# A nanobody for a TusA-related sulfurtransferase

The starting design is a nanobody (VHH) that sits against the helices and neighboring loops of its target, a TusA-related sulfurtransferase from Planctomycetia. Every structure and binding verdict here comes from computation, not experiment.

Target sequence: MKVHSLNCQGMNCPMPIVELTKAARTLSEGDQIEVTATDMAFKPDVEAWARRMGHQITSYESDGEVQKAVISLGPPK

Starting nanobody: QWQLVESGGGLVQAGGSLRLSCTASGFTVSDYDMAWYRQTAGNEREWVAFIVSDGRTEYAKSVKGRFTISRDNAKNTVYLQMNSLKPEDTAVYYCATTDFDPETHIFRKYWGQGTPVTVSS

This is the structural model for those sequences.
């Protein structure tokens, strides 16, 4: 199991989702992505992305400026 | 063509309630995640609540316990019941959905026109 860190701070929709998609292609089922973002639209966007890709968001935190999500990769679609 | 139309906004006293509606056309609301956002003057839109296609709901910390998102699939409509309103809830409220195609990796976000809510003290 690998943990990949992805920094999407300062990116606006759709760029964090584009970067997540790229990162996921380099990883395997069971690997994790720890992504940070500042886009206030990020939470529903990453939820929709994870559902459509078959991934699971295992945690989400926000300090009001920076959001951090941990995503566990599911089987390839 | 996908469209979302919000309604139900207005002026209300602090402590009051409002129910916002978002009616969709061109797609079925139960097939997608549906979200409410709000925007205050000079700021970016922030998410408030969303309902996942299977019916699970999530809320921003600032509104949890006061706001409820729900949907009526027969009317293709999503609601935001806002209770115990505070002046800080004053904003333009937007309904939104996203369509992400895992084969093409195209991500599209669709917004309504917004419905203004003013909460006076």
């Amino acid at each position: 199991m690998k943990v990949h860190s992805l920094n999407c701070q300062g990116m606006n929709c759709p760029m964090p989702i584009v970067e997540l998609t790229k990162a996921a292609r380099t990883l395997s089922e069971g690997d994790q992505i720890e992504v940070t973002a500042t886009d206030m639209a990020f939470k529903p966007d990453v939820e929709a992305w994870a559902r459509r890709m078959g991934h699971q968001i295992t945690s989400y935190e926000s300090d009001g400026e920076v959001q951090k999500a941990v995503i566990s990769l599911g089987p390839p679609k | 063509q996908w469209q979302l139309v919000e309604s139900g906004g207005g002026l209300v006293q602090a402590g009051g309630s409002l129910r916002l509606s978002c009616t969709a056309s061109g797609f079925t609301v139960s097939d997608y995640d549906m979200a409410w956002y709000r925007q205050t003057a000079g700021n970016e839109r922030e998410w408030v609540a969303f309902i996942v296609s299977d019916g699970r709901t999530e809320y921003a910390k600032s509104v949890k316990g006061r706001f409820t998102i729900s949907r009526d699939n027969a009317k293709n409509t999503v609601y935001l019941q806002m209770n115990s309103l505070k002046p800080e809830d004053t904003a333009v409220y937007y309904c939104a959905t996203t369509d992400f195609d895992p084969e093409t990796h195209i991500f599209r976000k669709y917004w309504g026109q917004g419905t203004p809510v003013t909460v006076s003290s």

Residues are numbered sequentially along each chain, not by an antibody scheme. The binder's Tyr37, Trp47 and Phe50 gather around target Pro44, while CDR3 lays Phe100 and Phe107 on largely hydrophobic surface around target Ile17. Binder Asp33, Glu58 and Lys109 form salt bridges with target Arg51, Lys43 and Asp45, respectively. Each round modifies the best design so far, called the reference, and is compared with it.

Round 1. Taken on its own, S53V in CDR2 is predicted to favor binding. Serine hydrogen-bonds to target Arg51, whereas valine packs against it, and binder Pro102 gains a contact with target Arg52. Arginine has a hydrocarbon stem beneath its charged tip, which may suit a small nonpolar neighbor. This variant becomes the reference.

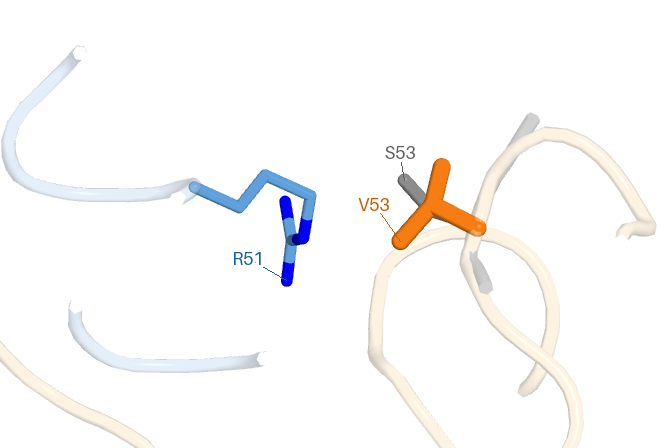
S53V beside target Arg51, with the old side chain in gray, the new one in orange and the target in blue. These views use one predicted model apiece and draw its polar contacts as dashes; a bond that most other predictions lack is treated as absent in the text.

Round 2. Carrying V53Y and E58Y in CDR2, the nanobody is expected to bind far worse than the reference. Val53 had rested on target Arg51, and Glu58 had paired with target Lys43 despite the nearby negative charge of target Glu47. The variant cannot be placed reliably, so crowding and a lost salt bridge are only possible explanations. Neither substitution is kept.

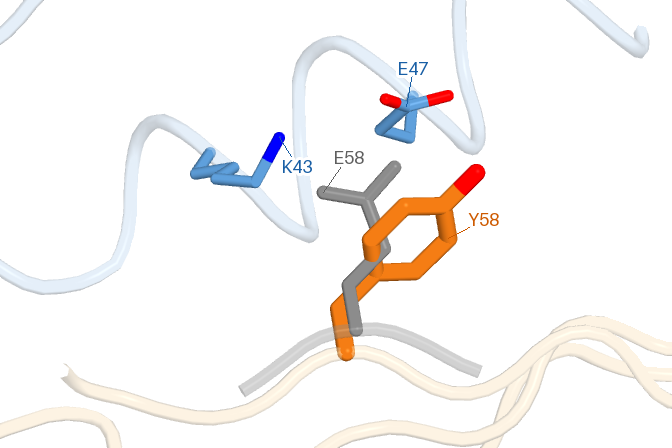
E58Y with target Lys43 and Glu47.

Round 3. The short version for H105W in CDR3: worse predicted binding. Histidine touches target Thr21, and tryptophan reaches target Arg25 as well, but binder Pro102 loses its contact with target Arg52. The larger ring may shift the loop at a cost that outweighs the added packing. The reference stands.

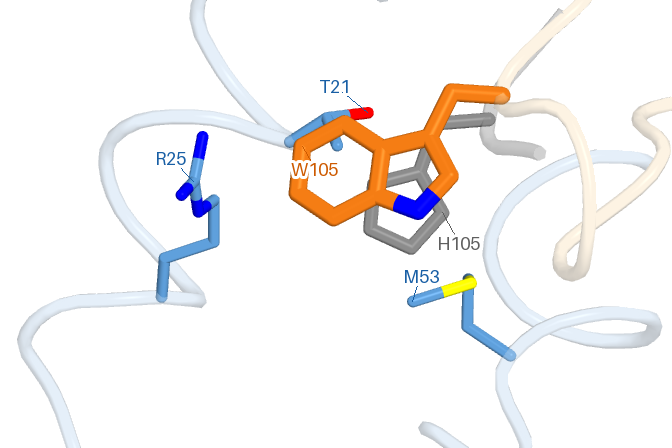
H105W with target Thr21, Arg25 and Met53.

Round 4. V52D in CDR2 is predicted, relative to the reference, to be detrimental to binding. Valine only grazes target Arg51, and aspartate finds no lasting partner, although binder Ala35 gains contact with target Pro44. A carboxylate that sheds water without forming a salt bridge could explain the decline. Val52 stays.

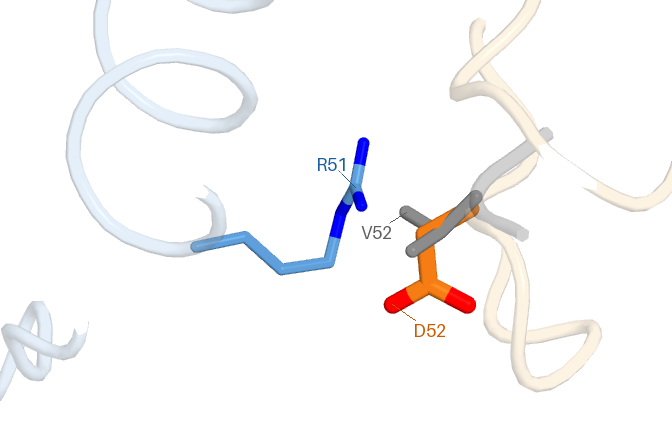
V52D near target Arg51.

Round 5. Relative to the reference, the variant with D33G in CDR1 and R56H in CDR2 is expected to bind worse. Asp33 and Arg56 had formed salt bridges with target Arg51 and Glu47; now glycine just brushes target Pro44 and histidine leans on target Lys43. Surrounding contacts rearrange, with gains at binder Trp47 and Val52 and losses at Tyr37 and Glu46. Either missing bridge could be responsible, and the pair is dropped.

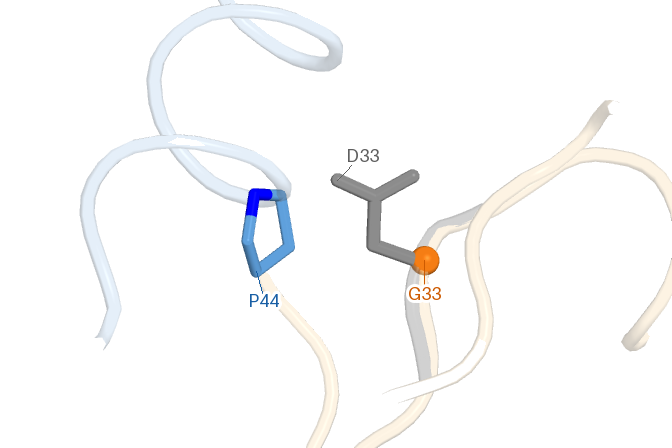
D33G near target Pro44, with the old binder laid onto the new pose.

Round 6. Taken together, Y32H and D33P in CDR1 are predicted to strongly disfavor binding. Tyr32 had only skimmed target Arg51, while Asp33 had paired with its charge. No dependable pose emerges for the variant. Proline removes that pairing and constrains the backbone, but its effect cannot be separated from the histidine's. Both are discarded.

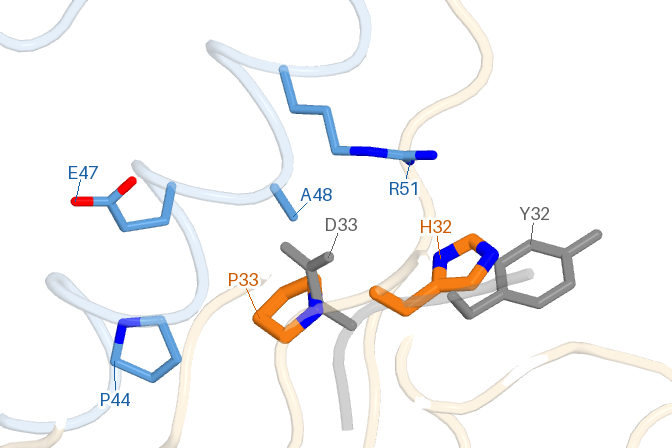
Y32H and D33P with target Pro44, Glu47, Ala48 and Arg51.

Round 7. Carrying K109Y in CDR3, the nanobody is modelled as binding far worse than the reference. Lysine's salt bridge to target Asp45 gives way to a hydrogen bond, and the tyrosine packs against target Cys13 and Asp45. Those neutral contacts seem a poor replacement for an opposite charge, so Lys109 remains.

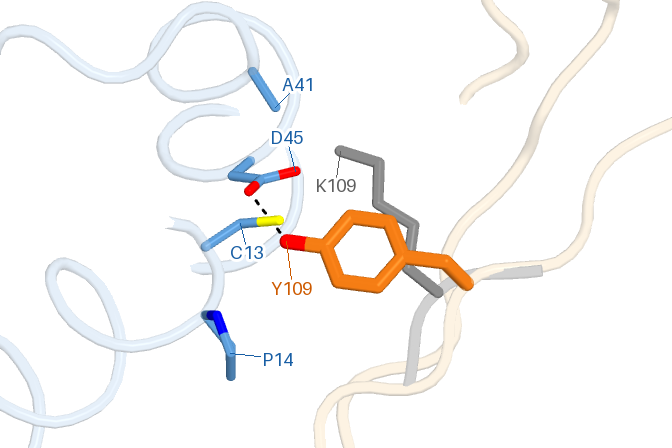
K109Y with target Cys13, Pro14, Ala41 and Asp45.

Round 8. The short version for D33N in CDR1: much worse predicted binding. The salt bridge to target Arg51 disappears, leaving glancing contacts with target Glu47, Ala48 and Arg51. Elsewhere, the backbone of binder Asp31 gains a hydrogen bond to that arginine and Lys109 packs against target Asp45, while Pro102 leaves target Arg52. Asparagine is nearly the same shape as aspartate, which points to charge as what matters. The reference is unchanged.

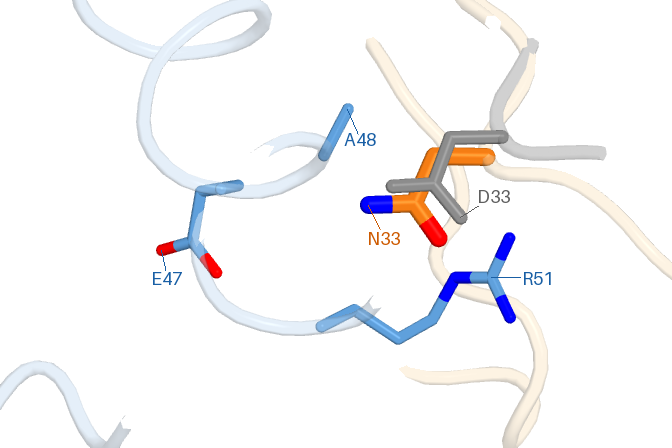
D33N with target Glu47, Ala48 and Arg51.

Round 9. F100G in CDR3 is expected to be highly detrimental to binding compared with the reference. Phenylalanine had nestled among target Ile17, Trp49, Arg52 and Met53, with a backbone hydrogen bond to Arg52. With glycine, the binder's placement is uncertain. Removing the ring probably takes away a hydrophobic anchor and loosens the loop. Phe100 is retained.

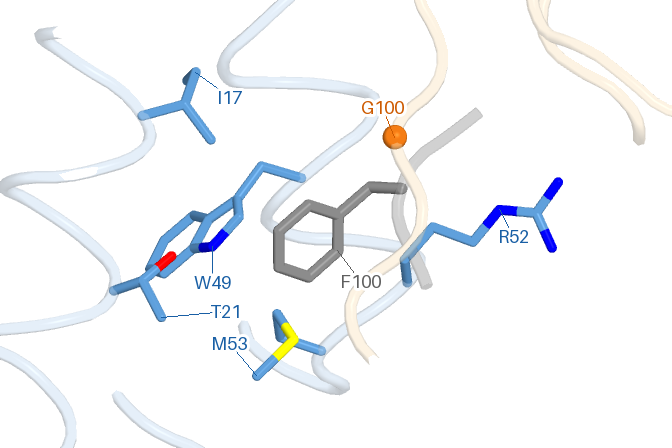
F100G with target Ile17, Thr21, Trp49, Arg52 and Met53.

Round 10. Relative to the reference, the D33Y variant is predicted to bind far worse. A bulky neutral ring replaces the CDR1 partner of target Arg51, and the resulting pose is too uncertain to read contacts from. Loss of the salt bridge is again a plausible cause, and the substitution is set aside.

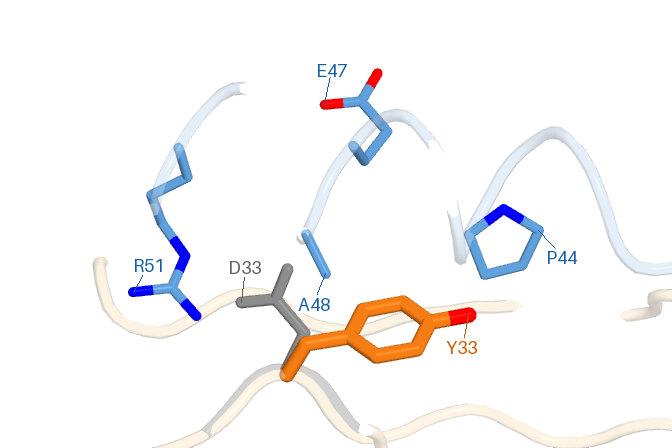
D33Y with target Pro44, Glu47, Ala48 and Arg51, the variant laid onto the earlier design's pose.

Round 11. Taken as a pair, T98I and H105E in CDR3 are predicted to favor binding. Isoleucine keeps threonine's contact with target Ala48 and extends to target Pro44. Glutamate still touches target Thr21 and adds a salt bridge to target Arg25. Binder Ala35 and Val52 also gain packing, and Tyr37 hydrogen-bonds to target Asp45. Fuller packing, the new charge pair or both may be responsible. This variant becomes the reference.

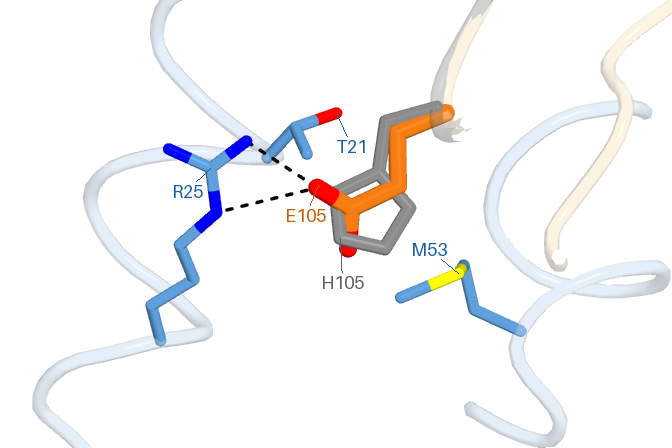
H105E with target Thr21, Arg25 and Met53.

Round 12. Carrying D33Y, the updated nanobody is expected to bind far worse than the reference. This time the CDR1 tyrosine can be placed: it lies against target Glu47, Ala48 and Arg51 and hydrogen-bonds to the Glu47 backbone. These contacts apparently cannot make up for the lost salt bridge and the contacts lost at binder Tyr37 and Val52. Asp33 stays.

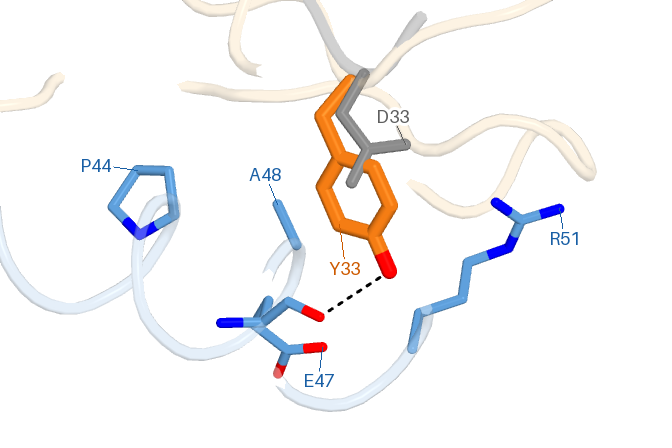
D33Y with target Pro44, Glu47, Ala48 and Arg51.

Round 13. The short version for D33Q in CDR1 with F50N in CDR2: far worse predicted binding. Glutamine trades the bridge to target Arg51 for hydrogen bonds to the target backbone at Pro44 and Ala48. Phe50 had covered target Lys43, Pro44 and Glu47, but asparagine reaches only Pro44. The backbone hydrogen bond between binder Trp47 and target Met40 is among the other losses. Both charge and packing may contribute, and the pair is dropped.

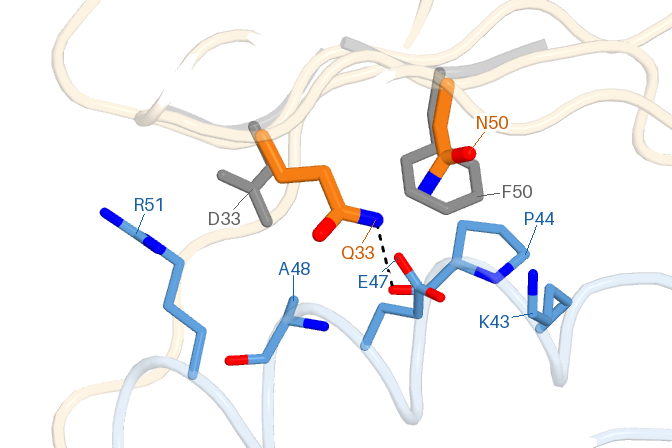
D33Q and F50N with target Lys43, Pro44, Glu47, Ala48 and Arg51.

Round 14. F50I with E58R, both in CDR2, is predicted to be very detrimental to binding relative to the reference. Isoleucine hardly reaches target Pro44, giving up the ring's broad contact. Arginine forfeits the bridge to target Lys43 and only grazes target Glu47, which also loses its bridge to binder Arg56. Reduced packing, reversed charge or both could explain the result. Neither substitution goes forward.

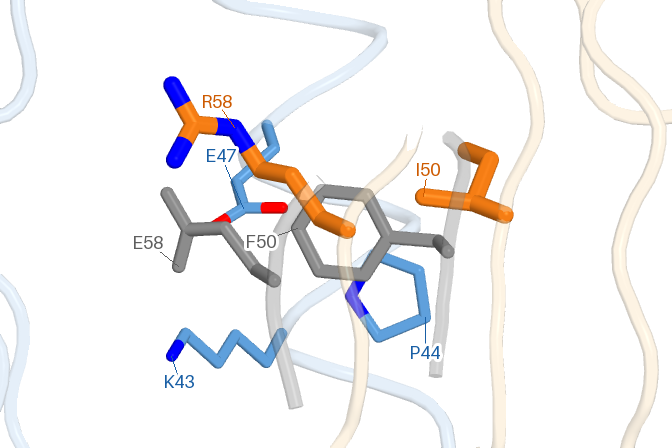
F50I and E58R with target Lys43, Pro44 and Glu47.

Round 15. Relative to the reference, F107Y in CDR3 is expected to weaken binding. Tyrosine keeps the contacts with target Pro14, Ile17 and Asp45, adds Cys13 and hydrogen-bonds to Asp45. Meanwhile, binder Tyr37 loses its own bond to that aspartate and Val52 leaves target Arg51. The hydroxyl may cost more to accommodate than its bond returns. The reference holds.

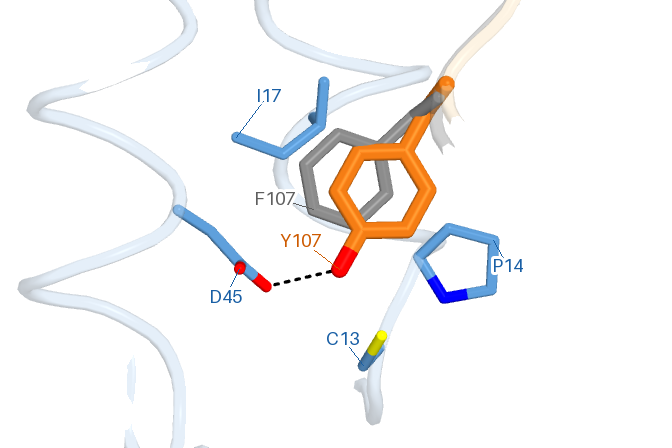
F107Y with target Cys13, Pro14, Ile17 and Asp45.

Round 16. Taken together, E58D in CDR2 and I98T in CDR3 are predicted to disfavor binding. Aspartate keeps the bridge to target Lys43 and avoids the like charge of target Glu47. Threonine keeps target Ala48 but loses Pro44, and binder Tyr37 and Val52 each lose a contact. Thinner packing at position 98 is a plausible cause, though this round does not isolate it. Glu58 and Ile98 remain.

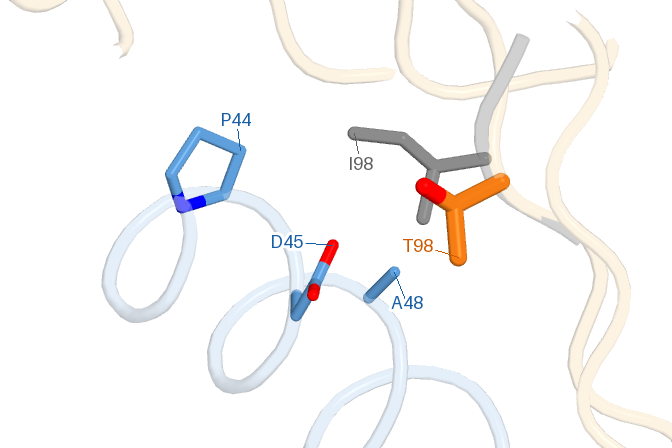
I98T with target Pro44, Asp45 and Ala48.

Round 17. Carrying F107L in CDR3, the nanobody is predicted to bind better than the reference. Leucine touches target Pro14, Ile17 and Asp45 just as phenylalanine does, while binder Ala35, Tyr37 and Ile98 each lose a contact. The contacts do not explain the gain. The substitution is kept.

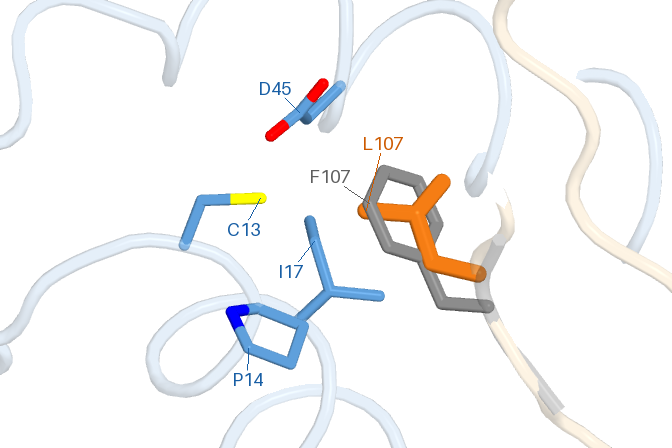
F107L with target Cys13, Pro14, Ile17 and Asp45.

The best design overall combines S53V, T98I, H105E and F107L. Its interface is modelled with confidence, and it is predicted to bind far better than the start.

Final nanobody: QWQLVESGGGLVQAGGSLRLSCTASGFTVSDYDMAWYRQTAGNEREWVAFIVVDGRTEYAKSVKGRFTISRDNAKNTVYLQMNSLKPEDTAVYYCATIDFDPETEILRKYWGQGTPVTVSS

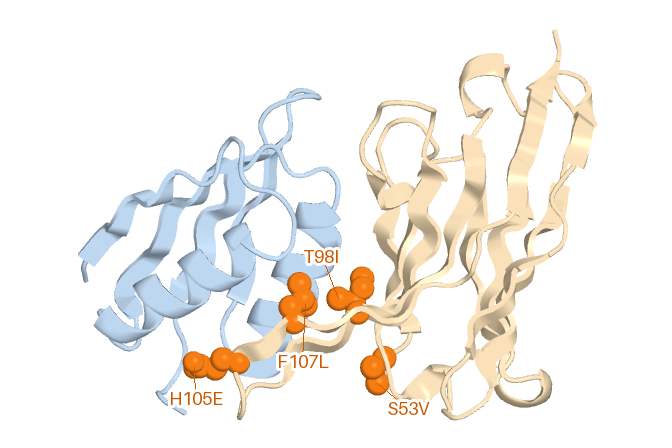
The final complex, with the target in pale blue, the binder in pale orange and the side chains that differ from the start as orange spheres.

Against this target, the predictions favor matched charges around a nonpolar core. The clearest cases are binder Asp33 facing target Arg51 and binder Lys109 facing target Asp45. The favored design also pairs its Arg56, Glu58, Asp99 and Glu105 with target Glu47, Lys43, Arg52 and Arg25, respectively, although no round isolates those bridges.

For packing, the predictions favor the binder's Phe100 ring in the patch around target Trp49, leucine over an aromatic ring at binder position 107, and valines at 52 and 53. Paired substitutions also suggest keeping binder Phe50 and Ile98 against target Pro44, beside the framework's Trp47. What they disfavor is stripping away an anchoring ring, adding a charge with no partner, putting a bulky ring at position 105, or trading a salt bridge for neutral contacts, even when the new side chain touches more of the target.